# Fitting an antibody to an excisionase-family DNA-binding domain

A helical surface that mixes hydrophobic and charged side chains poses a chemical problem: how can a binder bury the first kind without stranding the second? Our target, a DNA-binding domain of the excisionase family from Roseovarius, offers such a site. Every structure and binding outcome here is computed rather than measured.

Target: MMNSKRKKVFFSIKEVADTLGVNERTVRRWITVGDLSGHRVGRQWRISLQDIEAFLSERYSRAHATSAKVLFWNV

Starting antibody Fv: VH: QVQLQQPGAELVMPGASVKLSCKASGYNFLFYIIHWVKQRPGEGLEWIGEIVELLGITNDNQKFKGKATLTVDKSSSTAYMQLSSLTSEDSAVYYCARSPIVDEDGRGMDYWGQGTSVTVSS VL: DIQMTQSPSSLSASLGGKVTITCKASQDISGPLAWYQHKPGKGPRLLIHYASILRPGIPSRFSGSGSGRDYSFSISNLEPVDIATYYCLQKYYIQTFGAGTKLELK

Folding the sequences together gives this model.
């Protein structure tokens, strides 16, 4: 990436929490239950952009499927 | 600190197209949904659609299919809505708004732009 | 699509008074319902989400309640700054606003 200095590849728990507007405990819960993937490097978590994208994609899809099923039609 | 900046006004000719901008700042733009909302003079608010750039998804109100096209320029943190084949029915104020992709707190559209007034002249 | 029937379409009330606005959904909703304040020349402002949860920084004289199909929104101790149009919104992938209630002071 020619602009890798400007593109963040890995996020800490705090950075994910700040970015998504949730507290760190929520992000740690997501990791603990297996919804959000990440890797430990020493004492710190490293969460890739791809990990975040997969998590968000699943949650968005789940929310849409549930809402359509409950609110409108079971089609 | 969260801001969605829109130009104040656009004057356009019938039959033309216009591309409205919504520049985001003060947050990580990629991790939020951008919505567009229409308000004609003396009328209420009407949801046009949303774009989830990170996931490559748009959801549009069927009423606006073929009229509105939603895009994003990630490098400038700017969302766009192009309105095509303009008529007097398109004269309105158009707002952009954001919402979280993961909305466990049910916040919805929590920050809005100030709107762009589009006037389609005869 | 879910239709949101908002009433009344307009209200005239005195300073220090209380008003109540209602929204009725065309079917039972179990998702978030929001209330917005809209003043001319400004973007809408989120006041209440999940029918009853007040956003941080919004005065406690604003309140909301309801479930199922029937939702209400109230403003007590009305102030001049409350002159606005108010909208409910059901949040879903085809989101739907109520038609709005224009609040004026006598």

HC and LC mark the binder's heavy and light chains, each numbered sequentially. Each candidate is compared with the reference, the best design so far.

## LC Tyr93Gly

Problem: LC Tyr93, in CDR-L3, packs against target Ala68. How does Tyr93Gly alter predicted recognition?

Solution: Predicted recognition improves, and this candidate becomes the reference. Glycine only grazes target His64, and the binder repositions. Removing the ring may let the other loops settle better.

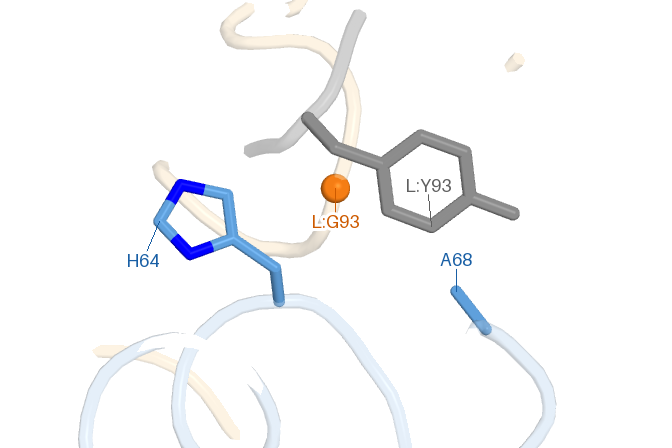
LC Tyr93Gly near target His64 and Ala68, with the old side chain gray, the new one orange and target residues blue. Here and below, any dashes link polar atoms that lie close in one sampled model; a bond that most other predictions lack is treated as absent in the text.

## HC Tyr32Asp

Problem: HC Tyr32, in CDR-H1, brushes target Thr19, Leu20 and Gly21. Does Tyr32Asp hurt predicted binding?

Solution: Yes, modelled binding suffers. Aspartate makes no lasting contact, and the binder shifts, losing contacts with target Thr19, Phe55 and Trp30. A short, charged group probably suits this uncharged patch poorly.

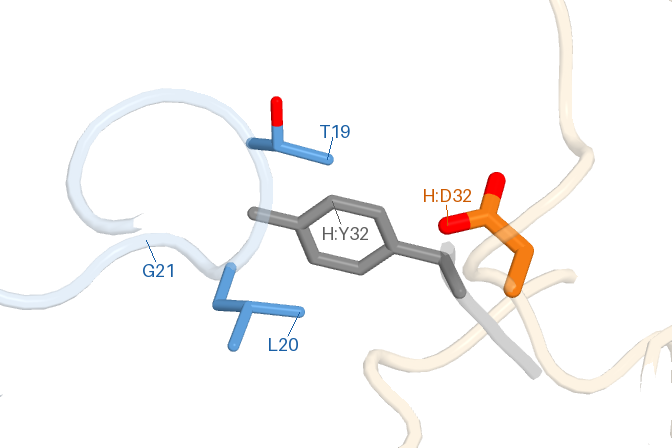
HC Tyr32Asp beside target Thr19, Leu20 and Gly21.

## HC Asn59Ser

Problem: HC Asn59, in CDR-H2, lightly touches target Tyr60 and His64. Is predicted binding preserved, improved or reduced following Asn59Ser?

Solution: Predicted binding is reduced. Serine grazes only Tyr60, the binder moves, and HC Asn28 leaves target Thr19. The longer amide may help steady the orientation.

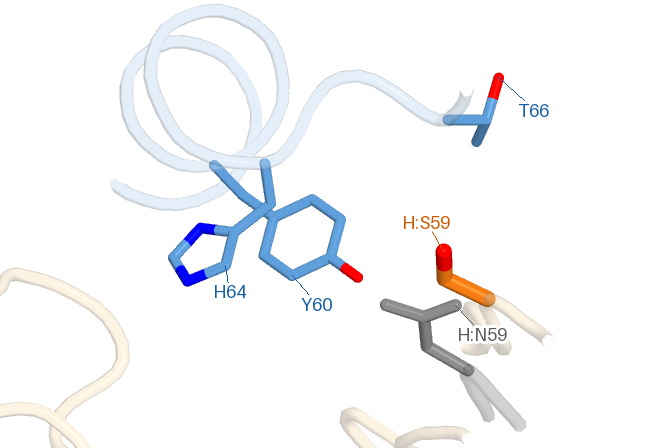
HC Asn59Ser with target Tyr60, His64 and Thr66.

## HC Ile33Leu

Problem: HC Ile33 rests against target Tyr60. Would you keep the Ile33Leu candidate or drop it?

Solution: Drop it; computed binding weakens. Leucine scarcely reaches Tyr60, and in the altered pose HC Glu104 loses its bonds to target Arg29 and Trp30. The two residues are isomers, so the branching position probably matters.

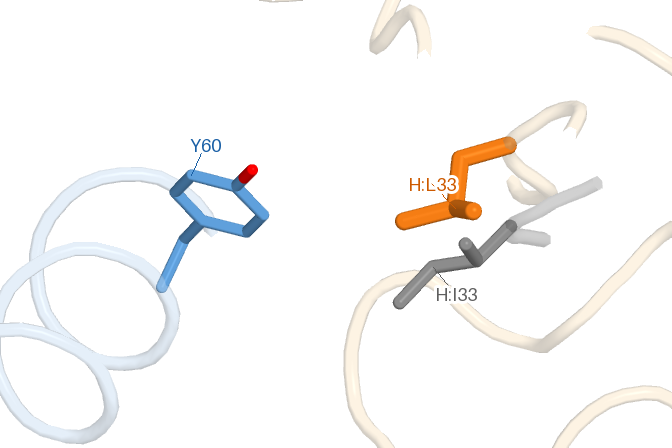
HC Ile33Leu next to target Tyr60.

## HC Phe31Val

Problem: HC Phe31, in CDR-H1, nestles among target Thr19, Leu20, Leu49, Ile52 and Leu56. Is the Phe31Val candidate expected to bind more or less avidly than the reference?

Solution: Less avidly, by prediction. The binder shifts, and valine retains only Thr19 and Leu20. It appears too short to span this hydrophobic patch.

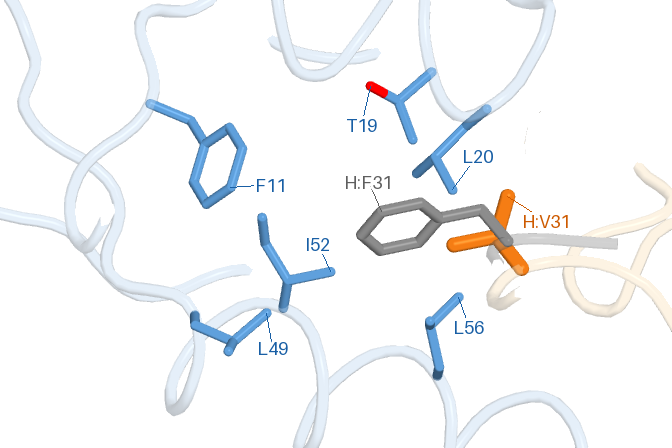
HC Phe31Val among target Phe11, Thr19, Leu20, Leu49, Ile52 and Leu56.

## HC Glu104Ser

Problem: HC Glu104, in CDR-H3, forms salt bridges with target Arg29 and Arg59, and both packs against and hydrogen-bonds to Trp30. Statement: Glu104Ser would impair predicted recognition. True?

Solution: True, predicted recognition is severely impaired, and no reliable pose emerges. Serine lacks both the charge and the reach that this basic patch seems to require.

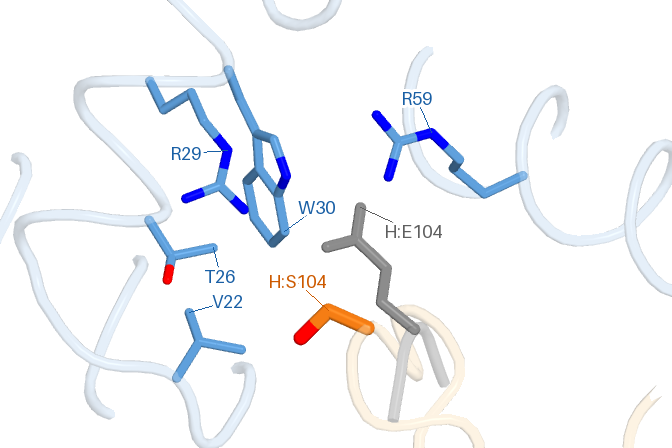
HC Glu104Ser, overlaid on the earlier design's pose, with target Arg29, Trp30 and Arg59.

## HC Ile101Trp

Problem: HC Ile101, in CDR-H3, contacts target Leu56. How does Ile101Trp alter predicted recognition?

Solution: Predicted recognition worsens sharply. The binder cannot be placed with confidence, so the cause is uncertain, but the bulky indole may not fit where isoleucine does.

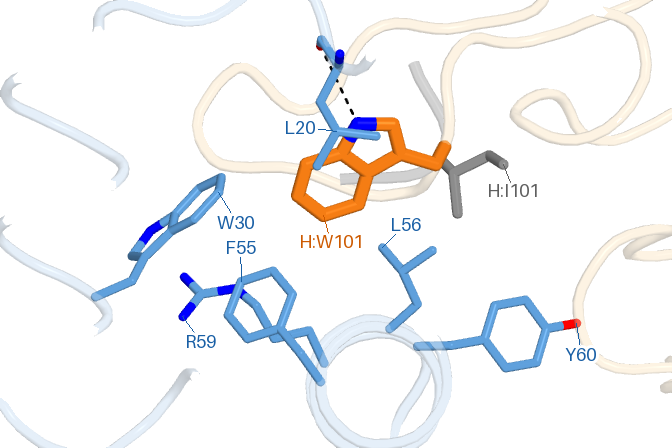
HC Ile101Trp near target Trp30, Phe55, Leu56 and Tyr60.

## HC Phe31Leu

Problem: HC Phe31 spans target Thr19, Leu20, Leu49, Ile52 and Leu56. Does Phe31Leu hurt predicted binding?

Solution: Yes, it hurts modelled binding, and the pose is too uncertain to assign contacts. Leucine is hydrophobic but presumably cannot replace the broad, flat ring.

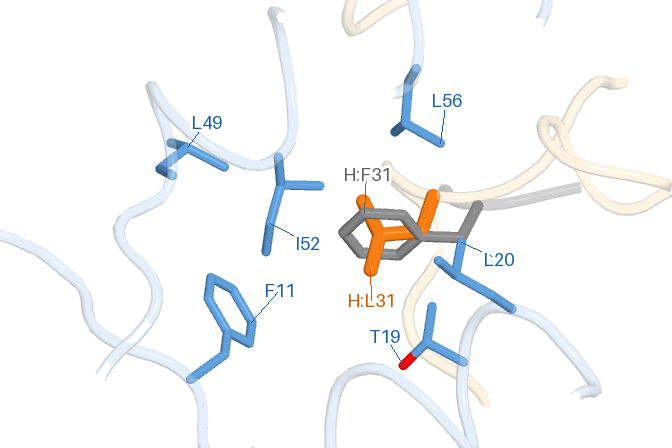
HC Phe31Leu with target Thr19, Leu20, Leu49, Ile52 and Leu56.

## HC Glu53Ile

Problem: HC Glu53, in CDR-H2, has no persistent target contact. Is predicted binding preserved, improved or reduced following Glu53Ile?

Solution: Predicted binding is reduced. Isoleucine makes no stable contact either, yet the binder moves and loses packing at target Thr19, Phe55 and Tyr60. The effect may be indirect, through loop shape.

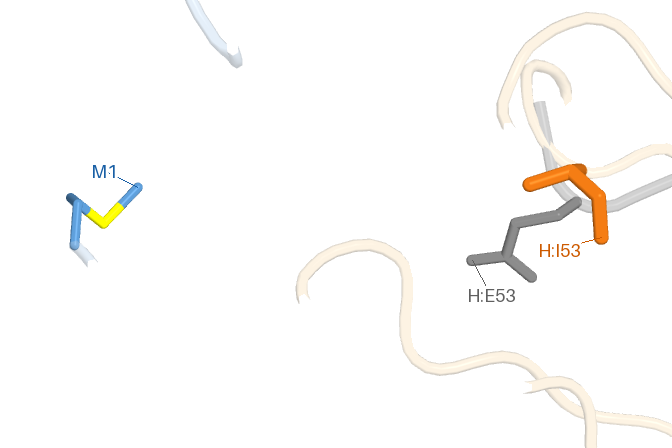
HC Glu53Ile shown with target Met1.

## HC Phe31Ile

Problem: The HC Phe31 ring links target Thr19 and Leu20 with Leu49, Ile52 and Leu56. Would you keep the Phe31Ile candidate or drop it?

Solution: Drop it; predicted binding suffers. Isoleucine holds only Leu20. In the shifted pose, HC Leu54 trades target Glu53 for Leu56, and HC Val102 leaves target Phe55. Valine, leucine and isoleucine all fall short, suggesting that this patch needs the ring's size and shape.

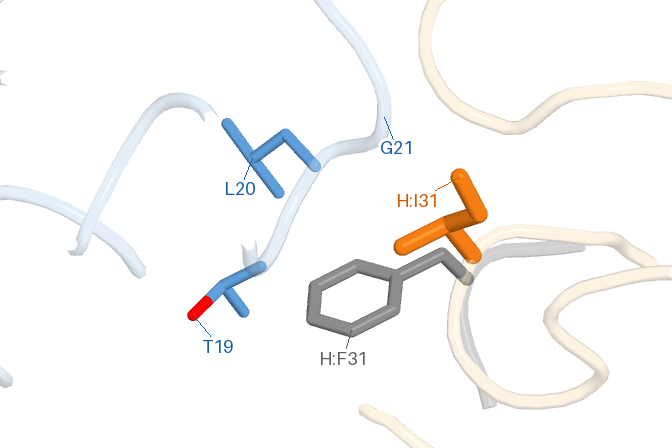
HC Phe31Ile near target Thr19, Leu20 and Gly21, with the old binder overlaid on the new pose.

## HC Arg107Gly

Problem: HC Arg107, in CDR-H3, skims target Leu20 and Gly21. Is the Arg107Gly candidate expected to bind more or less avidly than the reference?

Solution: More avidly, by prediction, and it becomes the reference. Glycine has no steady contact, but the binder resettles. HC Glu104 now packs against target Thr26, while HC Asp105 meets target Val22 and hydrogen-bonds to the Asn23 backbone. These gains apparently outweigh lost contacts with target Leu56 and His64. Less bulk or more flexibility may let the loop's acidic residues approach.

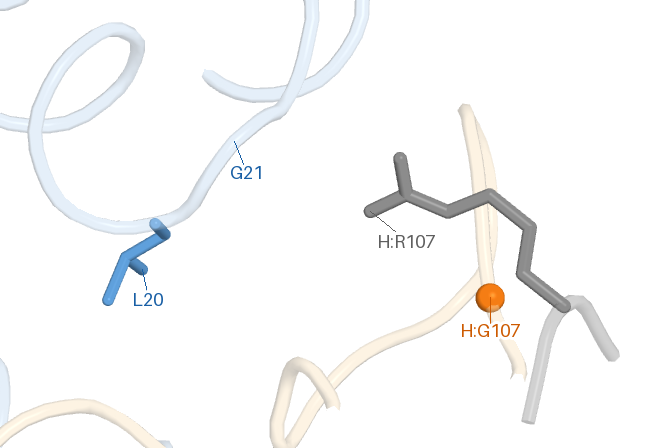
HC Arg107Gly beside target Leu20 and Gly21.

## HC Gly108Ala

Problem: HC Gly108, in CDR-H3, makes no regular target contact. Statement: Gly108Ala would impair predicted recognition. True?

Solution: True, predicted recognition is greatly impaired. Alanine also stays clear of the target, and HC Asp105 stops packing against target Asn23. That hardly explains so large a drop; the loop may need a backbone conformation that favors glycine.

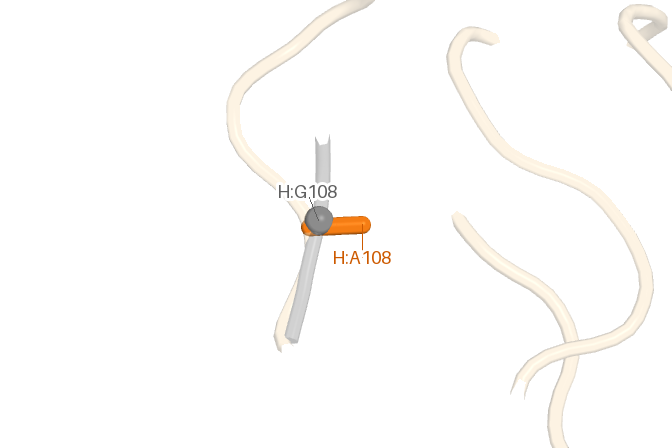
HC Gly108Ala, with no target residue close enough to draw.

## HC Leu54Tyr

Problem: HC Leu54, in CDR-H2, leans on target Glu53. How does Leu54Tyr alter predicted recognition?

Solution: Predicted recognition becomes much worse. Tyrosine reaches target Leu49, Glu53 and Leu56, but HC Phe31 loses target Leu49 and Ile52, and HC Asp105 loses packing with target Asn23. The new ring seems to compete with Phe31 for the same patch.

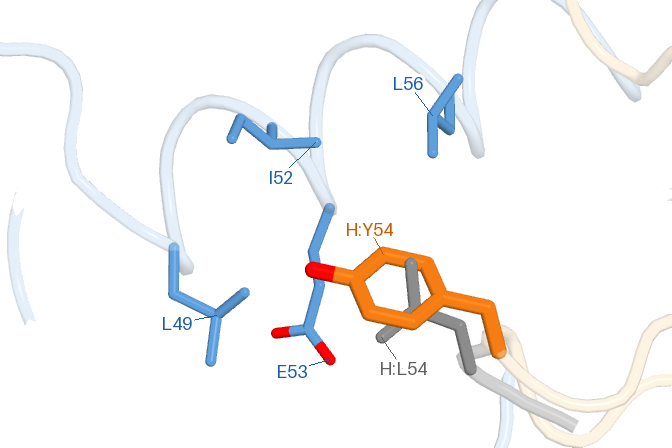
HC Leu54Tyr with target Leu49, Ile52, Glu53 and Leu56.

## LC Ile94Pro

Problem: LC Ile94, in CDR-L3, just brushes target Ser67. Does Ile94Pro hurt predicted binding?

Solution: No, computed binding is essentially unchanged, and the reference stays. Proline has no lasting contact, so the original touch probably contributes little.

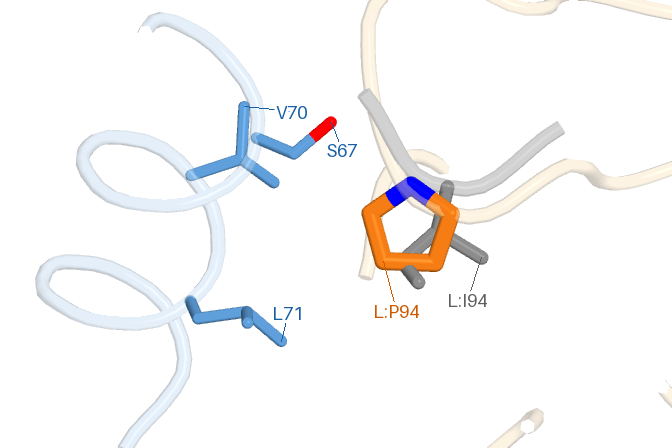
LC Ile94Pro near target Ser67, Val70 and Leu71.

## HC Asn28Asp

Problem: HC Asn28, in CDR-H1, packs against target Thr19. Is predicted binding preserved, improved or reduced following Asn28Asp?

Solution: Predicted binding is improved, making this candidate the reference. Aspartate keeps the same packing, so contacts do not explain the gain. Its negative charge may complement a target rich in lysine and arginine.

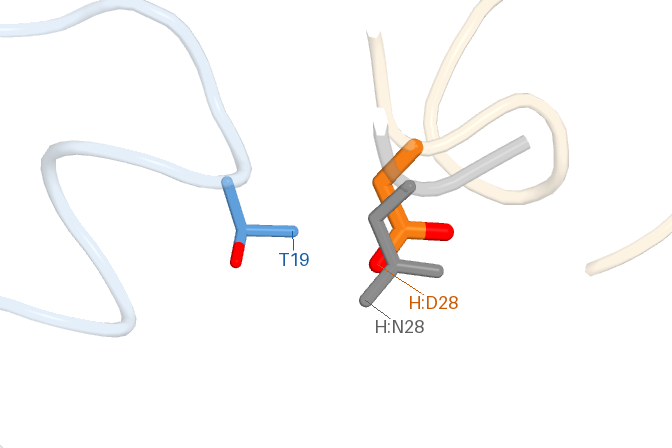
HC Asn28Asp next to target Thr19.

## LC Ile94Pro with HC Asp28 present

Problem: In this reference, LC Ile94 has no consistent target contact. Would you keep the Ile94Pro candidate or drop it?

Solution: Either way; predicted binding stays about level, and the reference is retained. Proline also sits away from the target, while a change of pose moves LC Tyr92 from target Ala65 to Thr66. This edge of the interface appears tolerant.

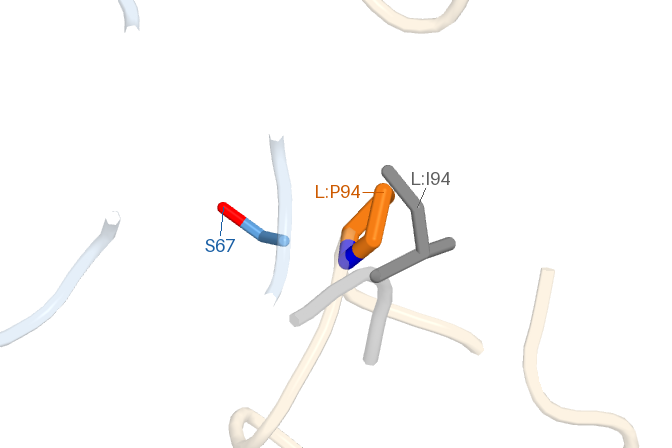
LC Ile94Pro near target Ser67.

## The resulting design

The best design carries LC Tyr93Gly and HC Asn28Asp/Arg107Gly. It is predicted to bind far better than the start, with a confidently modelled interface.

Final sequence: VH: QVQLQQPGAELVMPGASVKLSCKASGYDFLFYIIHWVKQRPGEGLEWIGEIVELLGITNDNQKFKGKATLTVDKSSSTAYMQLSSLTSEDSAVYYCARSPIVDEDGGGMDYWGQGTSVTVSS VL: DIQMTQSPSSLSASLGGKVTITCKASQDISGPLAWYQHKPGKGPRLLIHYASILRPGIPSRFSGSGSGRDYSFSISNLEPVDIATYYCLQKYGIQTFGAGTKLELK

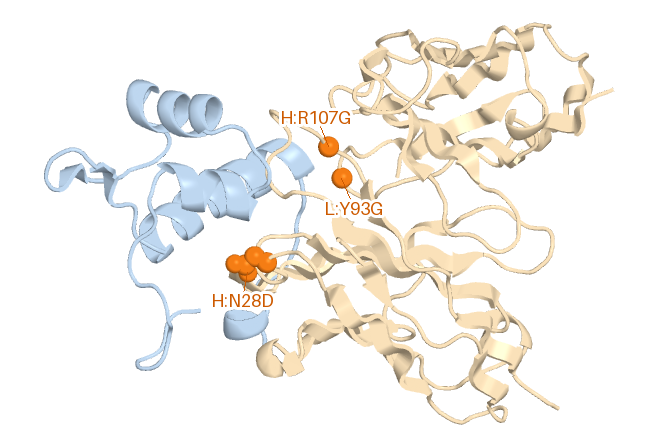
The final complex, with the target pale blue, the binder pale orange and the substituted side chains as orange spheres.

## What this target wants

The predictions favor an interface carried by the heavy chain. HC Phe31 supplies an aromatic ring to target Phe11, Thr19, Leu20, Leu49 and Ile52, flanked by HC Asp28 against Thr19 and HC Tyr32 hydrogen-bonded to the Thr19 backbone. HC Ile33, Glu50, Val52, Leu55 and Ile57 surround target Tyr60. Compact hydrophobic HC Ile101 and Val102 cover target Leu56, Trp30 and Phe55. Acidic HC Glu104 engages target Trp30 and Arg59, while HC Asp105 hydrogen-bonds to target Asn23 and Thr26.

The models also favor glycine at LC 93, HC 107 and HC 108, and retaining HC Glu53 and Asn59. They argue against smaller aliphatic residues at HC 31, aspartate at HC 32, leucine at HC 33, bulky rings at HC 54 or 101, and giving up the carboxylate at HC 104.